The starting design was an antibody Fv set against a cation transporter from an unclassified Pseudoclavibacter, possibly a single domain of that protein. All binding outcomes here are predictions, drawn from complexes that were themselves modeled rather than measured.

Target: MPMTSANTAPSRLRLILHVPDGLPEAAEVQRLRSAVDSLPGVSAAQVRTGHMQLDGTPVVTVDYSSVGPATPVDSLTGILAAIRSILDDRVESISVDQDPAK

Starting design: VH: EVQLQQSGAELVKPGASVKLSCKASGYTSNSSYTHWVKQRPGRGLEWIGRIYTAKGIAKYNEKFKSKATLTVDKPSSTAYMQLSSLTSEDSAVYYCARRSSKDGVAKEYWGQGTTLTVSS VL: QAVVTQESALTTSPGETVTLTCRSSTGAITILSIVNWVQEKPDHLFTGLIGGTILRSPGVPARFSGSLIGNKAALTITGAQTEDEAIYFCALAVNHSKVFGGGTKLTVL

Backbone model:
């Protein structure tokens, strides 16, 4: 039976983690990437640092795709646990960046 | 194992200042915030502010910005809160709280509280 | 100016399931929101139960769970016990600050 869906859900999700007291160390970024990449249902994980364009707030972005029948939302609990384990309460807020139109 | 030990009760006169302490033990990292919270009977909990232990950078609830000053002494693993120009409205129990994380989901630990009484 | 609202009091019985809620005036609470649940027992004994809206802290009994119900955060106690009689606060991270709800007094009879 072919796997088809009547609904078009996003296949990739970007989380924006606000870290107002400074960017994490490169080692922490790599540990987060490794933890996210190892989660079931996750592929093509990228973790990057940057700053919000409007106000310069330091941010960490976590981008990932889903594998198989999973959606990116199915992996959120594991991703949030990894974020908390490595960055702890330095993350003040998390927002979702909608996948830009092609 | 993880513990926050706060300084003892204070009885002070209006107009004075007081410095409360919160000593951390069992923490393996300075990469977390120490939060300060005020509790008065019937008033619930009020967040005063936080200080990033690693860099000594503080942020405050606007209500407390002119009342409280947060500092940290890294060698002693002790956070401090100074309250200035004390009035009877500052009589409360004050808590410090700080998360600790080790290979898993973090837990927020709370100190035992310091009772401050401002009395003429 | 964010306001966080909780039930002022709830009564339950041992073995029953009870749910406490936490609502924000600034908008819907989502899985991405940062909501903490804290238990206060007599003599000012505070214990962190739930972090990050849904993440049960180490050592917290499995009967406690955090979730979302509609636009609110929820703390559910599945099979309440007499020692769960306490005041429960939620705290929401908003605008680089933290806002506590008024607290829910849970009575277990």
């Amino acid at each position: 039976m072919p796997m088809t869906s009547a609904n078009t859900a996003p296949s990739r999700l970007r989380l924006i983690l606000h870290v107002p007291d400074g960017l994490p160390e490169a080692a922490e970024v790599q540990r987060l990437r490794s933890a996210v990449d190892s989660l079931p249902g996750v592929s093509a994980a990228q973790v990057r640092t940057g700053h919000m364009q409007l106000d310069g707030t330091p941010v960490v972005t976590v981008d990932y795709s889903s594998v198989g029948p999973a959606t990116p939302v199915d992996s959120l609990t594991g991703i949030l646990a990894a974020i908390r384990s490595i960055l702890d309460d330095r993350v003040e807020s998390i927002s979702v960046d909608q996948d830009p139109a092609k | 194992e993880v513990q926050l030990q706060q300084s003892g009760a204070e009885l002070v006169k209006p107009g004075a200042s007081v410095k409360l302490s919160c000593k951390a033990s069992g923490y393996t990292s300075n990469s977390s915030y120490t939060h300060w919270v005020k509790q008065r009977p019937g008033r619930g909990l009020e967040w005063i502010g936080r200080i990033y232990t690693a860099k000594g950078i503080a942020k405050y609830n606007e209500k407390f910005k002119s009342k409280a000053t947060l500092t940290v002494d890294k060698p002693s693993s002790t956070a401090y809160m100074q309250l200035s120009s004390l009035t009877s409205e500052d009589s409360a129990v004050y808590y410090c709280a700080r998360r600790s994380s080790k290979d898993g989901v973090a837990k927020e630990y709370w100190g035992q509280g310091t009772t401050l009484t401002v009395s003429s | 100016q964010a306001v966080v609202t909780q039930e002022s009091a709830l009564t339950t019985s041992p073995g029953e399931t009870v749910t406490l809620t936490c609502r924000s005036s600034t908008g819907a609470i989502t899985i991405l929101s940062i909501v903490n649940w804290v238990q206060e027992k007599p003599d000012h004994l505070f214990t962190g139960l739930i972090g990050g809206t849904i993440l049960r802290s180490p050592g917290v009994p499995a009967r406690f769970s955090g979730s979302l119900i509609g636009n609110k955060a929820a703390l559910t106690i599945t099979g309440a016990q007499t020692e769960d009689e306490a005041i429960y606060f939620c705290a929401l991270a908003v605008n680089h600050s933290k806002v506590f709800g008024g607290g829910t007094k849970l009575t277990v009879l």

Numbering runs sequentially along each chain, and residues without a chain label are the target's. Heavy-chain Tyr33, Arg50, Tyr52, Lys55 and Arg99 met a charged patch comprising Asp21, Asp88, Asp89, Arg90 and Glu92. The light chain lay against a helix (Thr77, Leu80, Ala81, Arg84) and a neighboring strand (Glu92, Ile94, Val96).

The first step was light-chain Leu32Tyr + Gly52Gln, replacing a leucine packed against Ile94 and Val96 and a glycine that grazed Arg84. It came out behind in the prediction. The glutamine hydrogen-bonded to Arg84 and Asp88, while the tyrosine reached Leu76 and Leu80 but left Ile94, suggesting a poorer fit against the strand.

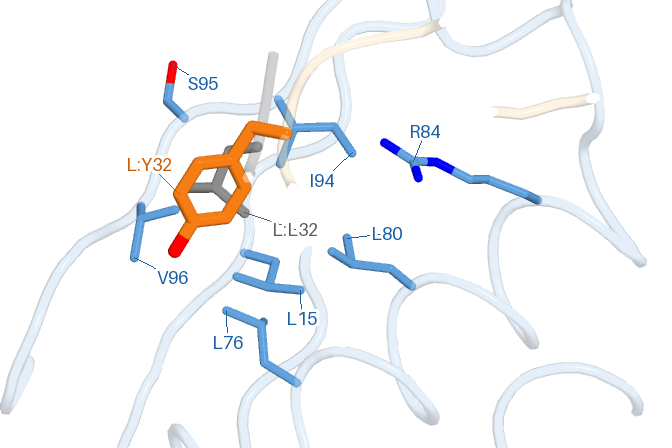
Light-chain Leu32Tyr near Leu80, Ile94 and Val96, with the old side chain gray, the new one orange and target residues blue. Throughout, dashed lines are the polar contacts of just the one model drawn; some don't hold up in repeat predictions, and the text doesn't count them.

Heavy-chain Tyr33Arg + Tyr52Lys removed two rings resting on Asp21 and Arg90, the first also bonded to Asp21 and Asp89. The predicted loss was large. The arginine formed salt bridges with Asp21 and Glu92, but the lysine did not pack against Arg90, and heavy-chain Lys55 lost its bond to Asp21. Added charge apparently could not replace aromatic packing.

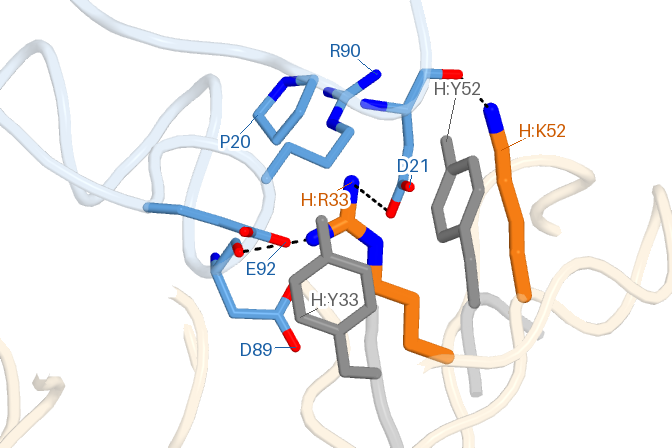
Heavy-chain Tyr33Arg + Tyr52Lys beside Asp21, Asp89, Arg90 and Glu92.

Heavy-chain Ser32Leu + light-chain Ile34Val altered marginal contacts, the serine's with Asp88 and Asp89 and the isoleucine's around Arg84 and Glu92. The pair was computed to be unfavorable. The valine only brushed Arg84, and the leucine packed against Asp88, perhaps a poor partner for a nonpolar group.

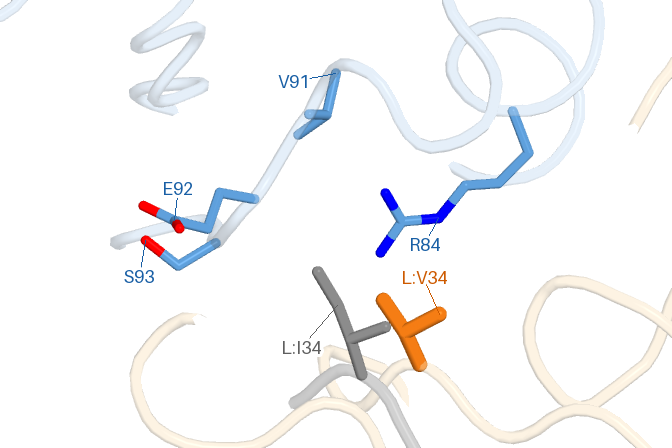
Light-chain Ile34Val near Arg84, Val91 and Glu92.

Heavy-chain Ser32Phe + Tyr33Phe + Arg50Lys changed the same serine, the tyrosine bonded to Asp21, and an arginine bridging Asp21 and Glu92. The variant was far less likely to bind, by the model, and had no reliable placement. Losing the tyrosine hydroxyl and the arginine's reach may have undermined recognition of Asp21.

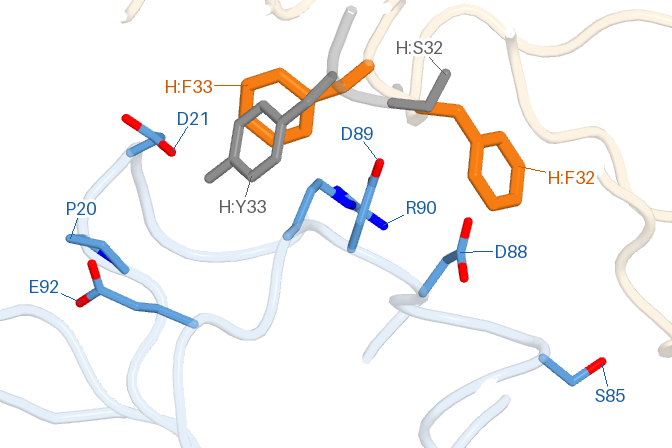
Heavy-chain Tyr33Phe + Ser32Phe with Asp21, Asp88, Asp89 and Arg90.

Light-chain Leu32Ile + Ile34Asp + Ile54Asp replaced the residues on Ile94 and Val96, near Arg84, and on Thr77, respectively. Weaker binding was predicted. The new isoleucine touched Leu80 and Val96 but missed Ile94, and neither aspartate made a firm contact, so the swaps probably gave up packing for little return.

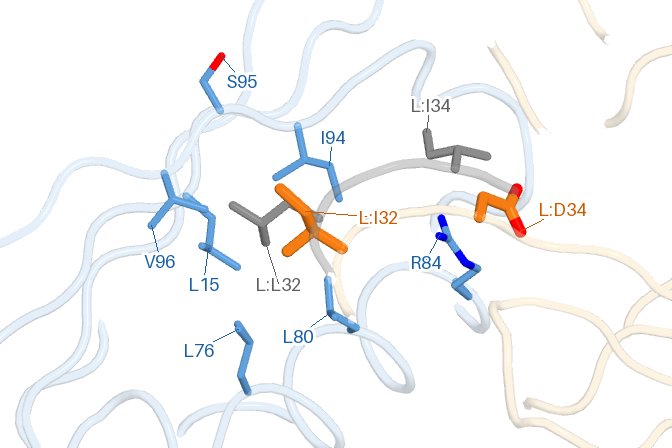
Light-chain Leu32Ile + Ile34Asp near Leu80, Arg84, Ile94 and Val96.

Heavy-chain Ser31Arg + Tyr33Trp + Gly104Val involved a serine against Arg90, the tyrosine on Asp21 and a glycine skimming Ser85. This step fell far behind in the prediction. No trustworthy complex emerged to explain why, though tryptophan is bulkier than tyrosine and lacks its hydroxyl.

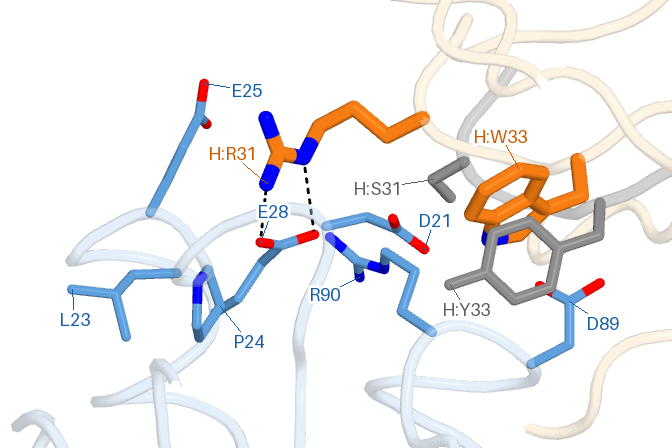
Heavy-chain Tyr33Trp + Ser31Arg around Asp21, Glu28, Asp89 and Arg90.

Heavy-chain Ser32Glu + light-chain Ile31Thr + light-chain Leu32Ser changed the serine near Asp88 and Asp89 and the side chains covering Leu80, Ile94 and Val96. The result was a large predicted loss, with an uncertain pose. Small polar residues would cover that hydrophobic patch poorly, and the aspartates might repel the glutamate.

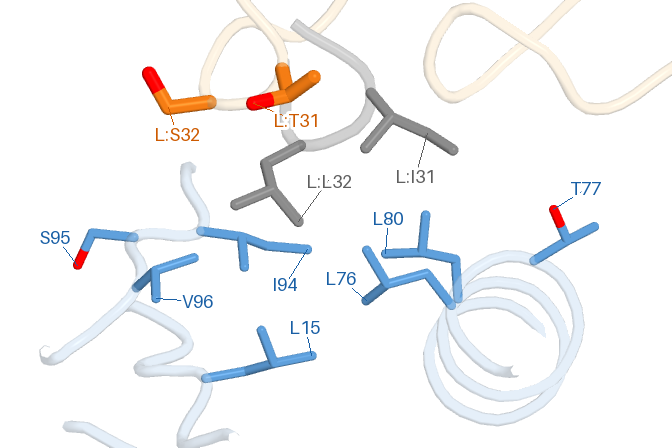
Light-chain Leu32Ser + Ile31Thr, laid onto the earlier design's pose, near Leu80, Ile94 and Val96.

Heavy-chain Ile57Leu + heavy-chain Gly104Ser + light-chain Ile34Asn replaced residues at the fringes of Asp21, Ser85 and Arg84, respectively. The variant was predicted to bind more tightly and became the best design so far. The asparagine packed against Arg84, while the other two stayed peripheral and heavy-chain Arg50 lost its bridge to Glu92. A neutral amide may suit Arg84, although no swap was tested alone.

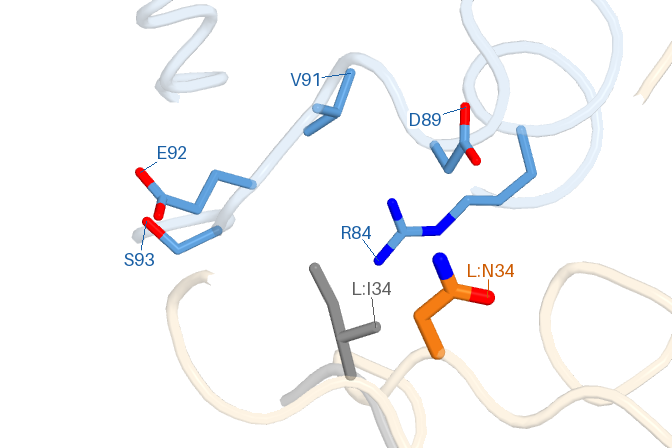
Light-chain Ile34Asn beside Arg84, Asp89 and Glu92.

On this new background, light-chain Leu32Asn + Asn34Gly removed the leucine, now spanning Leu80, Ile94 and Val96, and the asparagine on Arg84. The step was computed to be strongly unfavorable. The binder shifted, and light-chain Asn32 hydrogen-bonded to Arg84 but left the hydrophobic patch, while the glycine offered almost no contact. Both anchors had apparently been weakened.

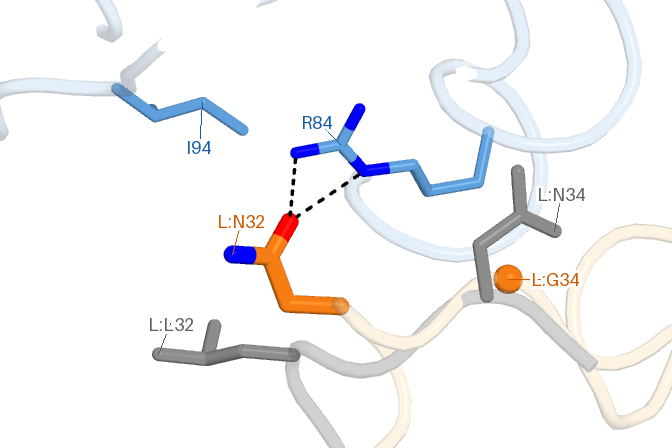
Light-chain Leu32Asn + Asn34Gly near Arg84 and Ile94, with the old binder laid onto the new pose.

Heavy-chain Arg50Tyr + light-chain Leu32Trp exchanged an arginine now only grazing Asp21 and the same leucine. Much weaker binding was predicted, and the model found no dependable arrangement. Tryptophan may have been too large for the patch, or the charge near Asp21 may still have mattered.

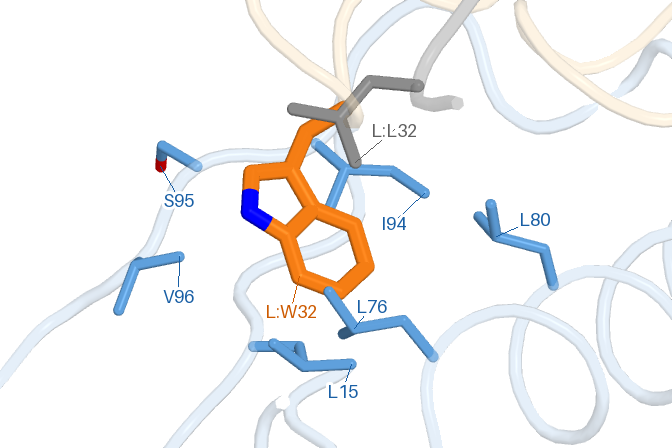
Light-chain Leu32Trp with Leu80, Ile94 and Val96.

Heavy-chain Ser31Tyr + light-chain Ile31Leu replaced a serine contacting Arg90 and an isoleucine on Thr77 and Leu80. The prediction was essentially unchanged, and neither swap was kept. The tyrosine retained the backbone bond to Arg90 and reached Glu25, while the leucine held only Leu80, so the main contacts seemed to survive.

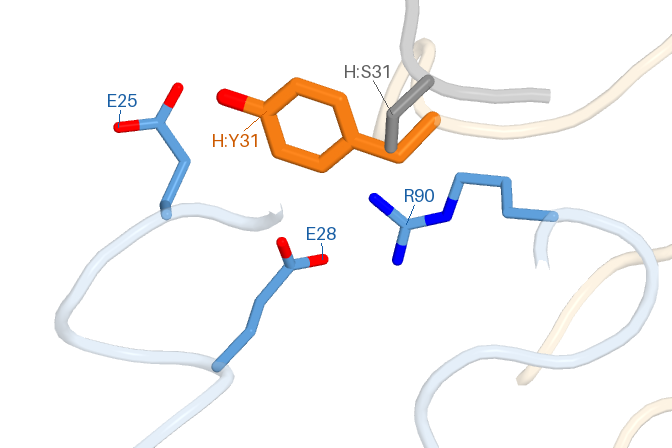
Heavy-chain Ser31Tyr near Glu25, Glu28 and Arg90.

Heavy-chain Tyr52His + Ser101Asp changed the ring on Asp21 and Arg90 and a serine just reaching Ser85. It came out level in the prediction and was not adopted. The histidine made only slight contact with Asp21 and the aspartate had no steady partner, suggesting that this tyrosine's packing was dispensable.

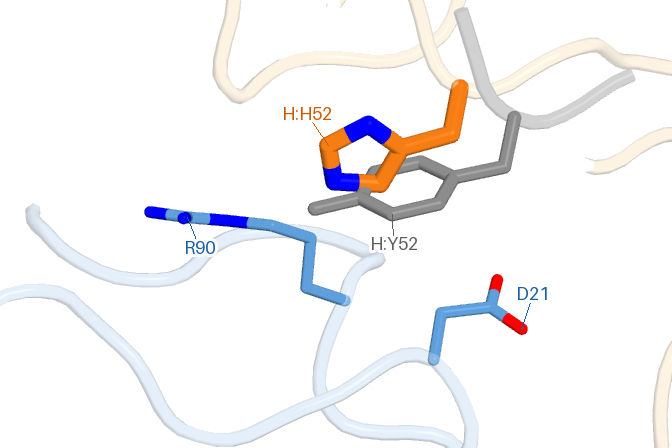
Heavy-chain Tyr52His beside Asp21 and Arg90.

Heavy-chain Ala106Gln + light-chain Leu55Phe + light-chain His96Gly replaced an alanine near Asp88, a leucine on Ala81, Arg84 and Ser85, and a histidine against Glu92. A predicted gain made this the best design so far. The glutamine bonded to the Ser85 backbone and packed against Asp88, and the phenylalanine stretched across Thr77, Leu80, Ala81 and Arg84. Fuller coverage of the helix plausibly outweighed the nearly lost Glu92 contact.

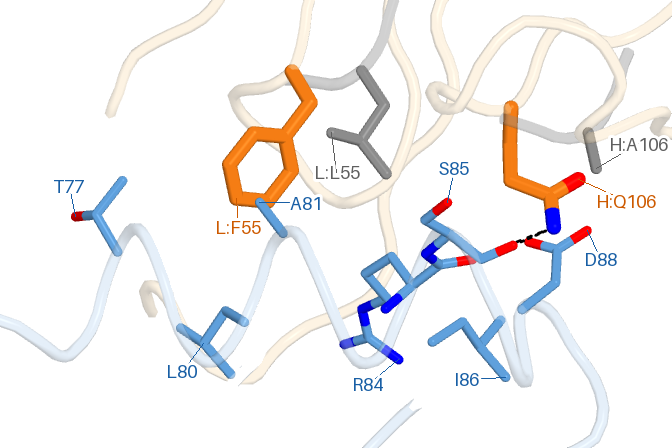
Light-chain Leu55Phe + heavy-chain Ala106Gln along Thr77, Leu80, Ala81, Arg84, Ser85 and Asp88.

Heavy-chain Leu57Ile + light-chain Ala93Arg restored the original residue at a position now touching Asp21 and replaced an alanine with no stable contact. The variant was more likely to bind, by the model, and was carried forward. The isoleucine kept the Asp21 contact, and the arginine hydrogen-bonded to the Asp89 backbone. That bond into an acidic loop was the likelier cause, though it was not isolated.

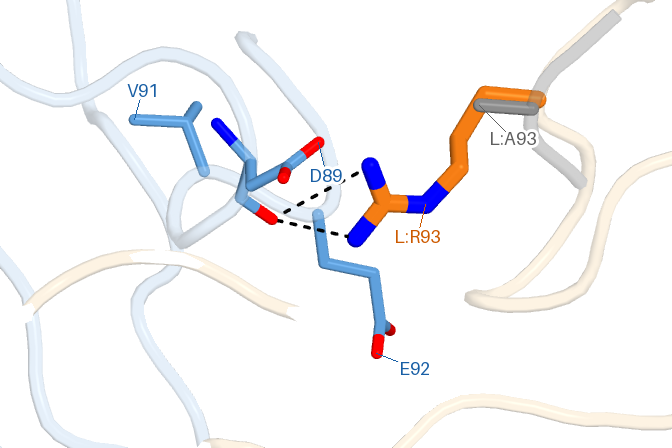
Light-chain Ala93Arg near Asp89, Val91 and Glu92.

Heavy-chain Ser31Lys + Thr53Ile changed the serine whose backbone bonded to Arg90 and a threonine with no regular partner. The pair was computed to be about neutral and was set aside. The lysine formed a salt bridge with Glu28 but sat close to the like-charged Arg90, effects that may have canceled. The isoleucine found no lasting contact.

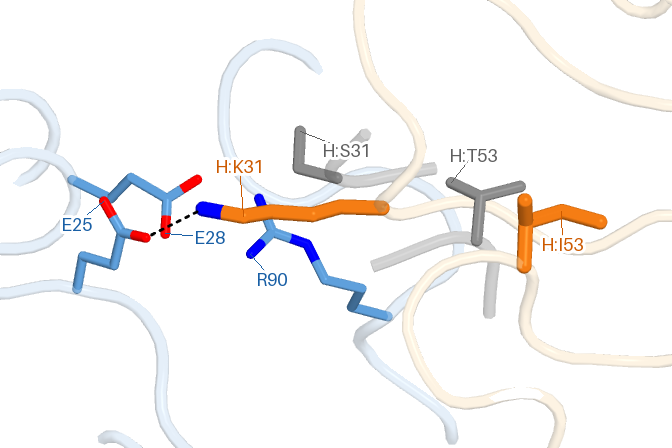
Heavy-chain Ser31Lys + Thr53Ile near Glu25, Glu28 and Arg90.

The best design overall carried heavy-chain Gly104Ser + Ala106Gln and light-chain Ile34Asn + Leu55Phe + Ala93Arg + His96Gly. It came out far ahead of the start in the prediction, with a confidently modeled interface.

Final design: VH: EVQLQQSGAELVKPGASVKLSCKASGYTSNSSYTHWVKQRPGRGLEWIGRIYTAKGIAKYNEKFKSKATLTVDKPSSTAYMQLSSLTSEDSAVYYCARRSSKDSVQKEYWGQGTTLTVSS VL: QAVVTQESALTTSPGETVTLTCRSSTGAITILSNVNWVQEKPDHLFTGLIGGTIFRSPGVPARFSGSLIGNKAALTITGAQTEDEAIYFCALRVNGSKVFGGGTKLTVL

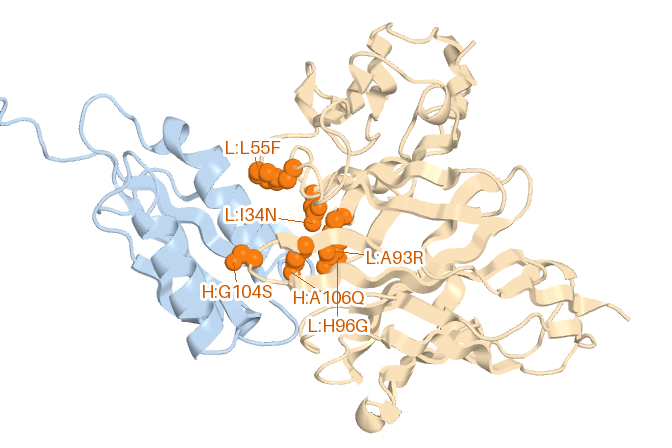
The whole final complex, with the target pale blue, the binder pale orange and side chains differing from the start as orange spheres.

For this target, the predictions favored leucine at light-chain 32 over Leu80, Ile94 and Val96, an aliphatic neighbor at light-chain 31, and phenylalanine at light-chain 55 along the helix. They also favored neutral amides at light-chain 34 and heavy-chain 106, facing Arg84 and Ser85. The charged patch was best met by heavy-chain Tyr33 and Arg50 at Asp21, heavy-chain Arg99 at Asp88, and light-chain Arg93 at the Asp89 backbone. Heavy-chain 31 and 52 tolerated some change, and firm contact with Glu92 appeared unnecessary. Because swaps always came in groups, single assignments remain inferences, but the predictions argued against replacing heavy-chain Tyr33, Arg50 or Ser32, and against polar, aromatic or differently branched substitutes for light-chain Leu32.